The target is a NusG-like N-terminal domain-containing protein from Roseburia intestinalis, possibly just one domain of it. The site spanned part of a helix, several strands and the nearby loops.

Target sequence: MEQSLVWYPVQSNEERAYIVKNKWQLKKFNRIFGCEAFIYPALYVNFFGEFTPVDIKSISSYEKLGYKIIKL

Starting nanobody: QVQLVESGGGLVQPGGSLRLSCAASGSLVSEKNMGWYRQAPGKQRELVAHIIISGLTGYADSVKGRFTISRDNAKNTVYLQMNSLKPEDTAVYYCNEFRYVWRDGRYRPEPNEDSWGQGTQVTVSS

In silico complex, binder last:
Amino acid sequence: MEQSLVWYPVQSNEERAYIVKNKWQLKKFNRIFGCEAFIYPALYVNFFGEFTPVDIKSISSYEKLGYKIIKL
Amino acid sequence: QVQLVESGGGLVQPGGSLRLSCAASGSLVSEKNMGWYRQAPGKQRELVAHIIISGLTGYADSVKGRFTISRDNAKNTVYLQMNSLKPEDTAVYYCNEFRYVWRDGRYRPEPNEDSWGQGTQVTVSS
Repeated sequence: MEQSLVWYPVQSNEERAYIVKNKWQLKKFNRIFGCEAFIYPALYVNFFGEFTPVDIKSISSYEKLGYKIIKL
Repeated sequence: QVQLVESGGGLVQPGGSLRLSCAASGSLVSEKNMGWYRQAPGKQRELVAHIIISGLTGYADSVKGRFTISRDNAKNTVYLQMNSLKPEDTAVYYCNEFRYVWRDGRYRPEPNEDSWGQGTQVTVSS
């Protein structure tokens, strides 16, 4: 089967960010999402269907933008 | 080896409904992020709905409010309920698992290129 291009649509109405402070929270994050993330401590921001690890100090900034902040 | 078999497509009038099924073997749908994709002639395959391991769902804006993804872990099957169908929904529909891959400073969802099935044709025409 030939490879094809795949588009990932924007998921605009349930933007969430996940607090990952330590290796146990990272393990839980990876299990929940089927992800192989390796960066902690970080805030994992789910935006347009992708996770971007950002500085955990950014929590209040994302709350002000309307993100739901999730503690694992 | 993961095998995915799509079914439930057909010819339907605008405004009608169809329920697609994705029967999986070689992996458990309860342990994977799963997505429904579609490809219209001459267009690229696009993700229309997904359900992640935790059960959270997401939808492309073009189908939001009309399509519902779900799964039945006991049957190892993922469903796409399609309501209020429109001619622009005409496409071959595929299911696939996906995983997040570290690329360009972020974890991006990528489907398993080795597990695409044959798909199921949905045609919406009056």

Structures and changes in binding were all computed, not measured at the bench. Numbering runs sequentially along each chain and follows no antibody scheme.

At the start, the binder's CDR1 and CDR2 loops met the target's helix at I32 and F33, while CDR3 reached the C35–I39 loop and the G49–P53 stretch. Each mutant was built on the running best, initially this nanobody.

## Mutant 1: L56V+R108W+E113Q

In the binder, L56 of CDR2 lay against target R16. In CDR3, R108 formed a salt bridge with target E50, and E113 grazed target Q3. The mutant was predicted to bind far more weakly and was dropped. It had no reliable pose; losing the salt bridge was one plausible cause.

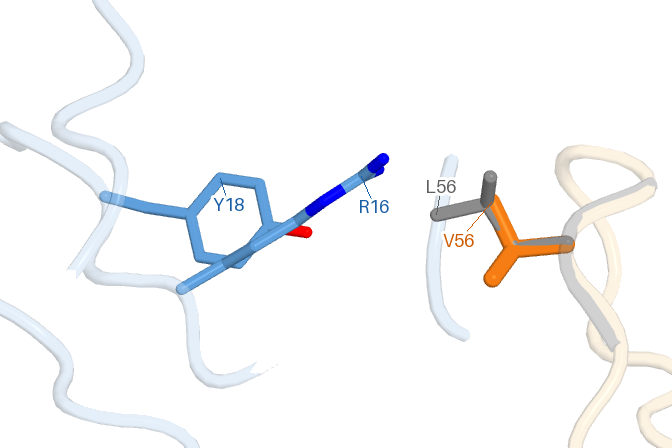
L56V laid onto the earlier pose near target R16 and Y18, with the old side chain gray, the new one orange and target residues blue. Only one of the repeated predictions is pictured each time, with dashes for its possible hydrogen bonds; the discussion ignores those that don't recur across predictions.

## Mutant 2: I52A+Y100W+R108M

I52 in CDR2 rested on target F33, Y100 in CDR3 touched target F33, C35 and F51, and R108 paired with target E50. These substitutions were expected to reduce affinity greatly and were discarded. No dependable pose emerged, perhaps because both hydrophobic fit and charge pairing suffered.

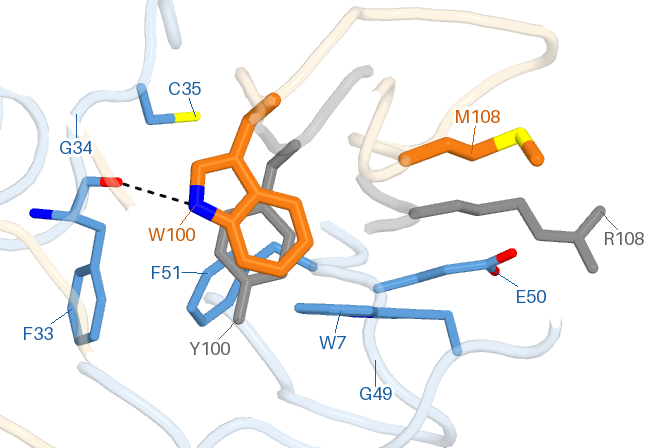
Y100W+R108M with target F33, C35, E50 and F51.

## Mutant 3: R106E+R108H+E113H

The CDR3 arginines R106 and R108 both formed salt bridges with target E50, while E113 only brushed target Q3. A much weaker binder was expected, so the starting design stayed. The mutant could not be placed with confidence. Trading two positive side chains for an acid and a mostly neutral histidine probably suited E50 poorly.

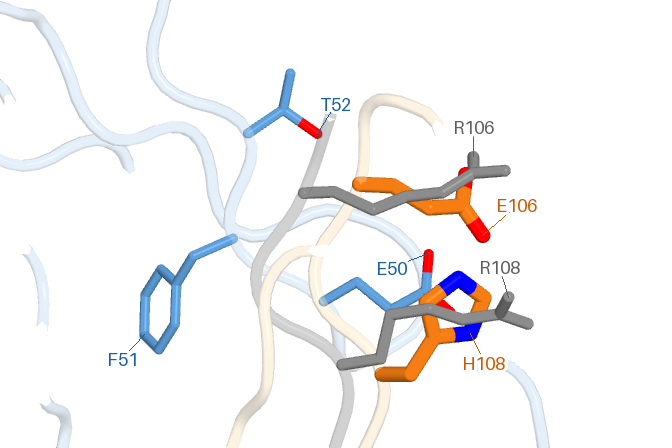
R106E+R108H laid onto the earlier pose near target E50, F51 and T52.

## Mutant 4: Y107F

Y107 in CDR3 sat among target C35, A37, Y44, F51 and P53, and hydrogen-bonded to the backbones of target F38 and F51. Removing its hydroxyl was predicted to strengthen binding, and this became the running best.

In a shifted pose, F107 kept the backbone-to-backbone bond with F51 but no longer leaned on that residue. It lay against F38 instead of bonding to it, and retained its other neighbors. This largely nonpolar pocket may have preferred a ring with no hydroxyl to bury.

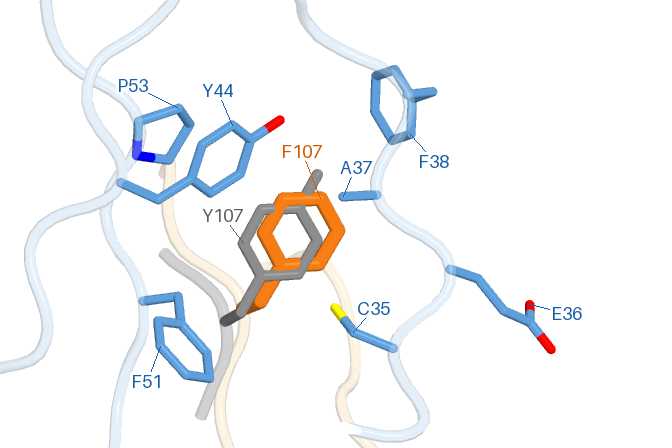
Y107F among target C35, A37, F38, Y44, F51 and P53.

## Mutant 5: I53L+W102F+P109I

I53 in CDR2 now touched target G34. In CDR3, W102 covered target F38, I39 and P53, and P109 met target G49 and E50. The trio was expected to enhance affinity and was carried forward.

The pose moved again. L53 only skimmed target R31–G34, F102 kept F38 and I39, and I109 added a backbone hydrogen bond to E50. Binder L47, H50 and A60 gathered on target F48. Replacing proline frees a backbone NH, which may have helped, though no substitution was isolated.

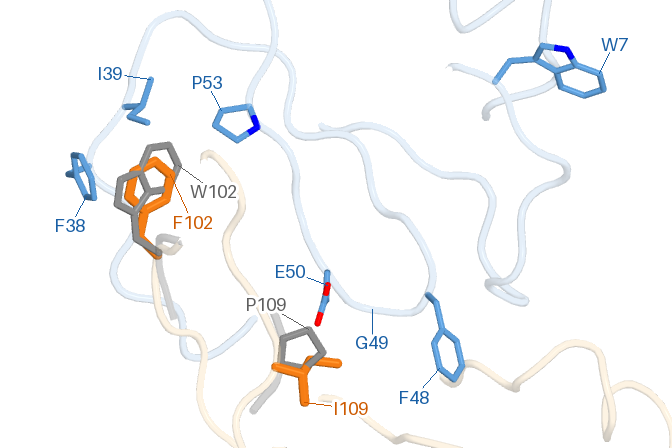
W102F+P109I with target F38, I39, G49 and E50.

## Mutant 6: L53W+R106K+F107M

Binder L53 skimmed the target's helix, R106 now rested on target T52, and F107 filled its pocket. The substitutions were predicted to weaken binding and were not kept. W53 bonded to target I32's backbone and K106 still met T52. M107 leaned on target F51 but lost F38, Y44 and P53, suggesting that methionine filled the pocket less well than a ring.

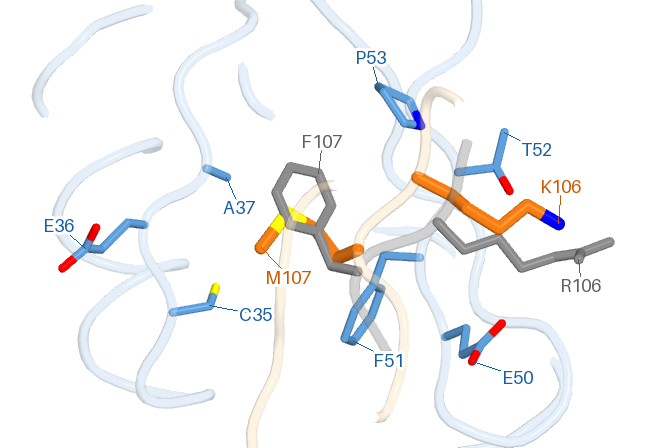
R106K+F107M with target C35, A37, F51 and T52.

## Mutant 7: N33G+F102H+R108W

Binder N33, in CDR1, hydrogen-bonded to target F33's backbone; F102 touched target F38 and I39, and R108 paired with target E50. Predicted to bind much more weakly, the mutant was set aside. It gave no trustworthy pose, and disturbing any of these interactions could have been responsible.

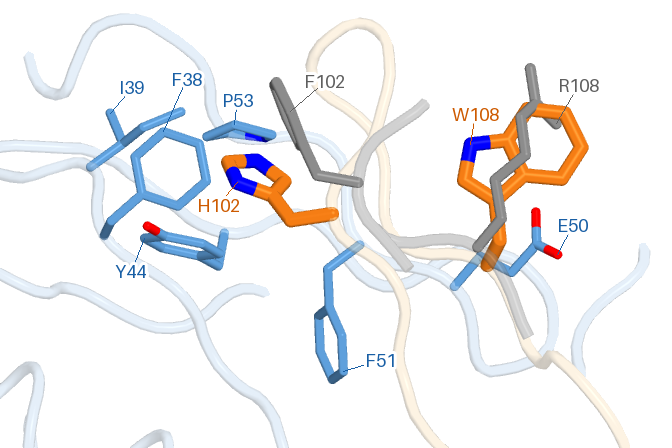
F102H+R108W laid onto the earlier pose near target F38, I39 and E50.

## Mutant 8: S54T

S54 in CDR2 made only glancing contact with target I32. With threonine there, the design was predicted to bind more tightly and became the running best. T54 lay against I32 and hydrogen-bonded to its backbone, although binder L47 and H50 left target F48. The added methyl probably supplied nonpolar contact while orienting the hydroxyl.

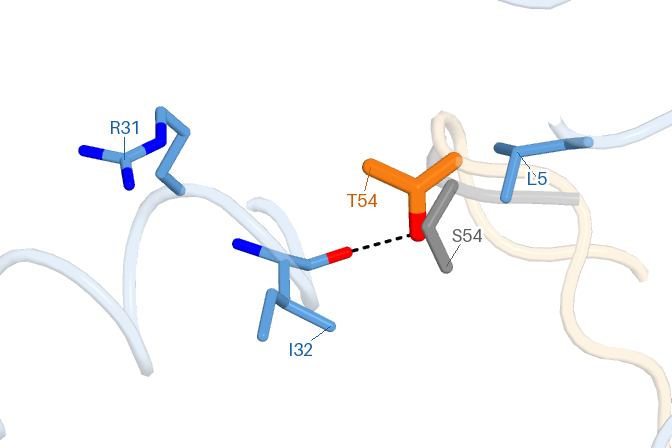
S54T near target R31 and I32, with the old binder laid onto the new pose.

## Mutant 9: T54L+F107I+R108E

Binder T54 held target I32, F107 occupied the pocket by target Y44, and R108 paired with target E50. The combination was expected to reduce affinity sharply and was rejected. No pose was convincing. A lost hydroxyl, a lost ring and an acid facing E50 were all possible causes.

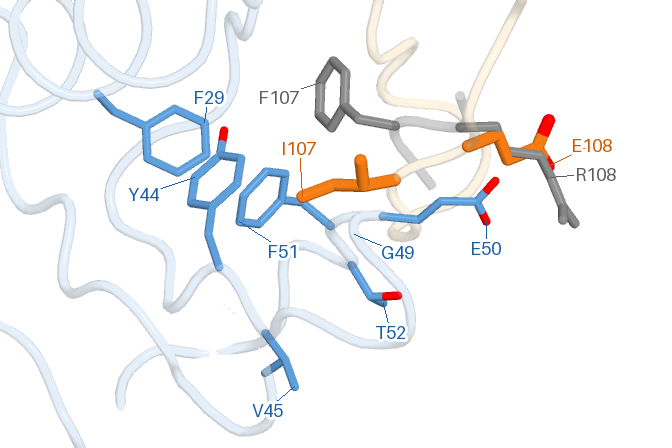
F107I+R108E laid onto the earlier pose near target Y44, E50 and F51.

## Mutant 10: G105I

G105 in CDR3 scarcely reached target T52 and P53. The mutant was expected to be a weaker binder, leaving the running best unchanged. I105 made the same faint contacts, while binder R106 gained a hydrogen bond to T52 and L56 lost its contact with target F33. These changes did not clearly explain the result.

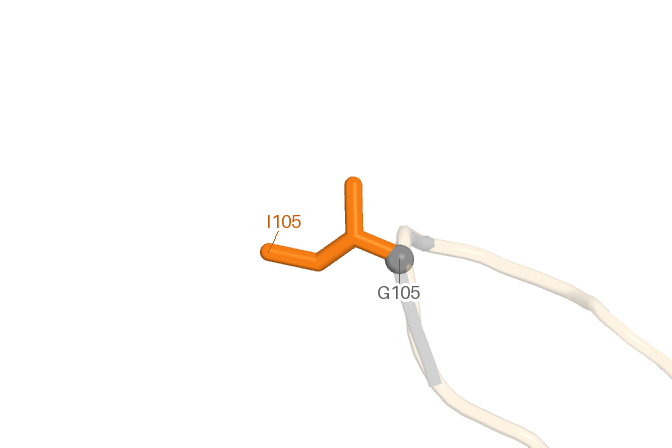
G105I, with no target residue close enough to draw.

## Mutant 11: H50R

H50 in CDR2 now hydrogen-bonded to target N13. Arginine was predicted to weaken binding greatly, so histidine stayed. R50 lost that bond and merely brushed target N46, F48 and G49. Binder L56 left target F33, while F102 gained target P53 and R106 rearranged around target E50 and T52. The long, charged side chain may have fitted poorly here.

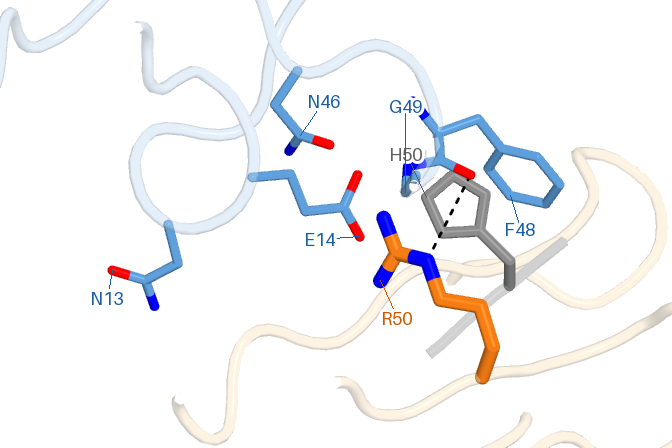
H50R with target N13, N46, F48 and G49.

## Mutant 12: F102L

F102 in CDR3 lay across target F38 and I39. This mutant was expected to be a far weaker binder and was dropped. L102 kept only F38. Binder R106 gained contact with target E50, but in CDR2, I52 left target I32, T54 lost its hydrogen bond and L56 left target F33. A large ring at 102 seemingly helped seat the whole binder.

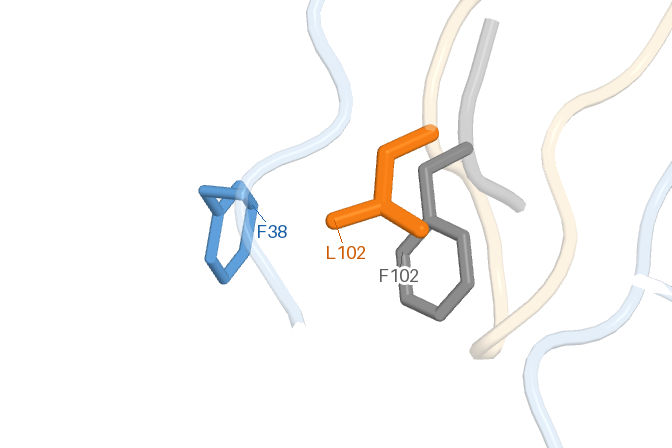
F102L beside target F38, with the old binder laid onto the new pose.

## Mutant 13: G55M+G105L+F107R

G55 in CDR2 had no consistent target contact, G105 grazed target T52 and P53, and F107 filled its pocket. The design was predicted to bind far more weakly and went no further. It lacked a reliable pose. Putting a charge in the nonpolar pocket was a likely cause, though replacing the glycines could also have strained the loops.

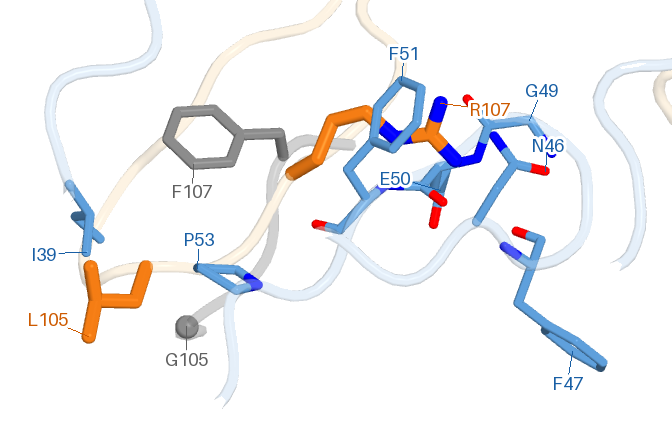
G105L+F107R laid onto the earlier pose near target I39, F51 and P53.

## Mutant 14: L56H

L56 in CDR2 by now rested on target Q11 and F33. Histidine was expected to reduce affinity, and leucine was retained. H56 lost Q11 and hardly reached F33, although binder L47 regained target F48. The more polar side chain was probably a poorer partner for F33's ring.

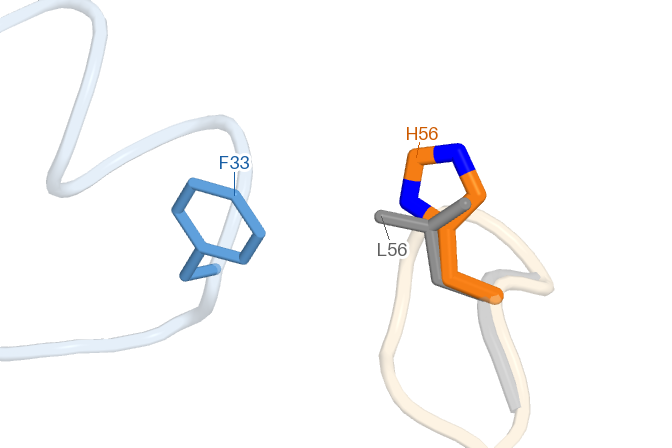
L56H beside target F33, with the old binder laid onto the new pose.

## Mutant 15: N33Y

Binder N33 tied CDR1 to target F33's backbone by a hydrogen bond. The substitution was predicted to weaken binding substantially and was discarded. The pose shifted, and Y33 lay against target G34 without that bond. Tyrosine was probably too long to replace the small amide.

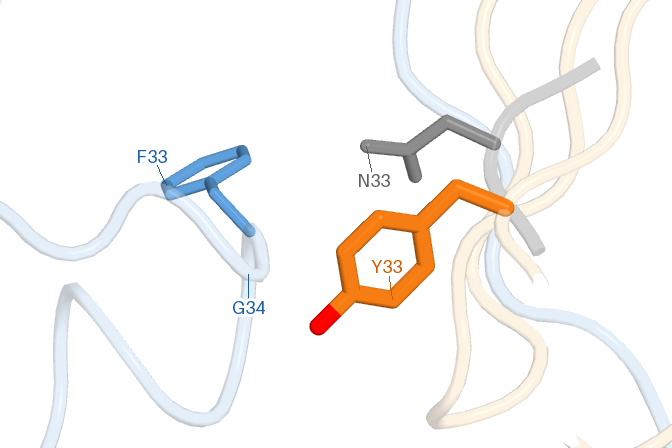
N33Y with target F33 and G34.

## Mutant 16: G58Y+Y100H+R106K

G58 in CDR2 brushed target E14, and R106 rested on target T52. Binder Y100 touched target F33, C35 and F51 and bonded to G49's backbone. Expected to be a much weaker binder, the mutant was not adopted.

Y58 reached target F48, K106 kept T52, and F107 gained target I39. However, H100 lost F33 while keeping its other contacts, and I52 left target I32. A looser hold on the helix may have mattered, but the substitutions could not be separated.

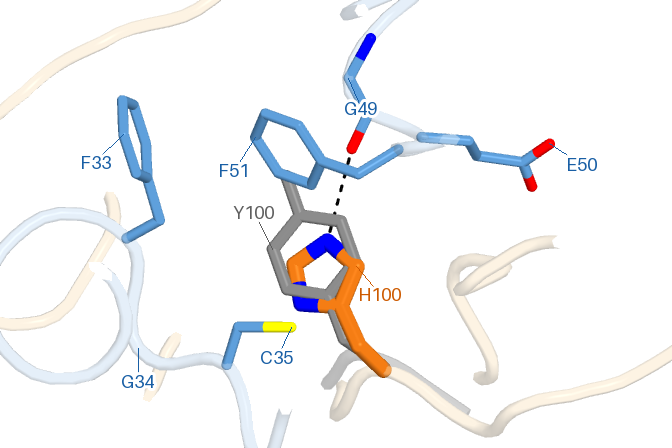
Y100H with target F33, C35, G49 and F51.

## Mutant 17: Y59M+F102Y+G105N

Y59 in CDR2 lightly touched target E14 and F48, F102 covered target F38 and I39, and G105 grazed target T52 and P53. Together the substitutions were expected to enhance affinity, and they joined the running best.

M59 formed a backbone hydrogen bond to E14, while Y102 and N105 kept their predecessors' contacts. Binder L47 and H50 returned to target F48, with H50 also meeting G49, although I52 left target I32 and R106 left T52. Closer seating around E14 and F48 may have helped, but the credit belonged to the set.

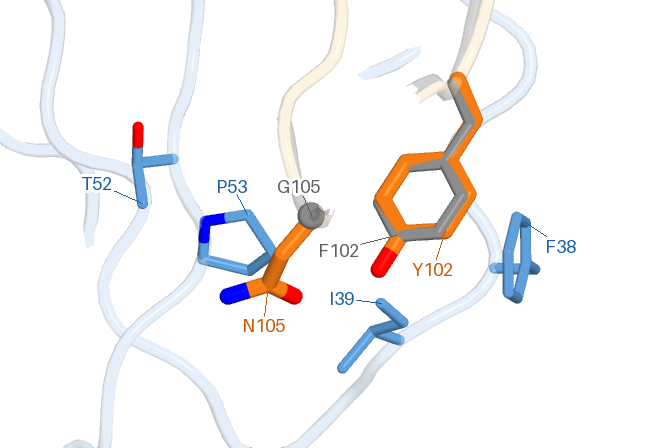
F102Y+G105N with target F38, I39, T52 and P53.

## The resulting design

The overall best carried I53L+S54T+Y59M+W102Y+G105N+Y107F+P109I. It was predicted to bind far more tightly than the starting nanobody, through a confidently modelled interface.

Final sequence: QVQLVESGGGLVQPGGSLRLSCAASGSLVSEKNMGWYRQAPGKQRELVAHIILTGLTGMADSVKGRFTISRDNAKNTVYLQMNSLKPEDTAVYYCNEFRYVYRDNRFRIEPNEDSWGQGTQVTVSS

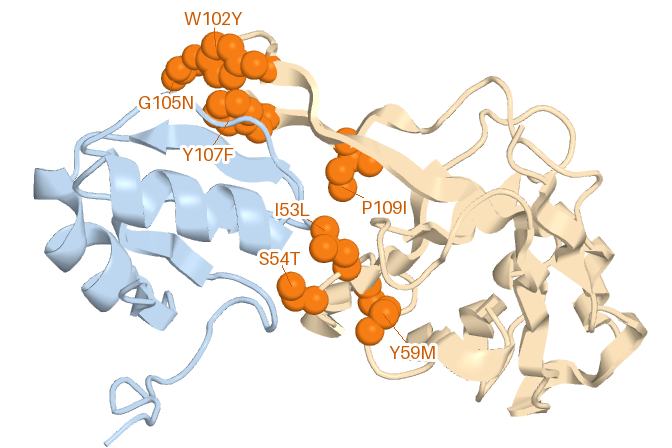
The whole final complex, with the target pale blue, the binder pale orange and side chains that differ from the start as orange spheres.

The predictions favored aromatic residues in CDR3: phenylalanine at 107 in the pocket of target C35, A37, F38, Y44 and P53; tyrosine at 100 against target F33, C35 and F51; and phenylalanine or tyrosine at 102 over target F38 and I39. Target E50 was met by binder R106 and R108 and the backbone of I109. Every mutant lacking R108 lost a reliable pose, though each carried other substitutions too.

At the target's helix, the predictions favored small hydrogen-bonding side chains, binder N33 and T54, with aliphatic I52, L53 and L56 around target F33. Binder H50 and the framework residues L47 and A60 covered target F48. The clearest things to avoid were a bulky ring at binder position 33, arginine at 50, histidine at 56, leucine at 102 and isoleucine at 105. With less certainty, the predictions also disfavored non-aromatic residues at 107 and acids facing target E50.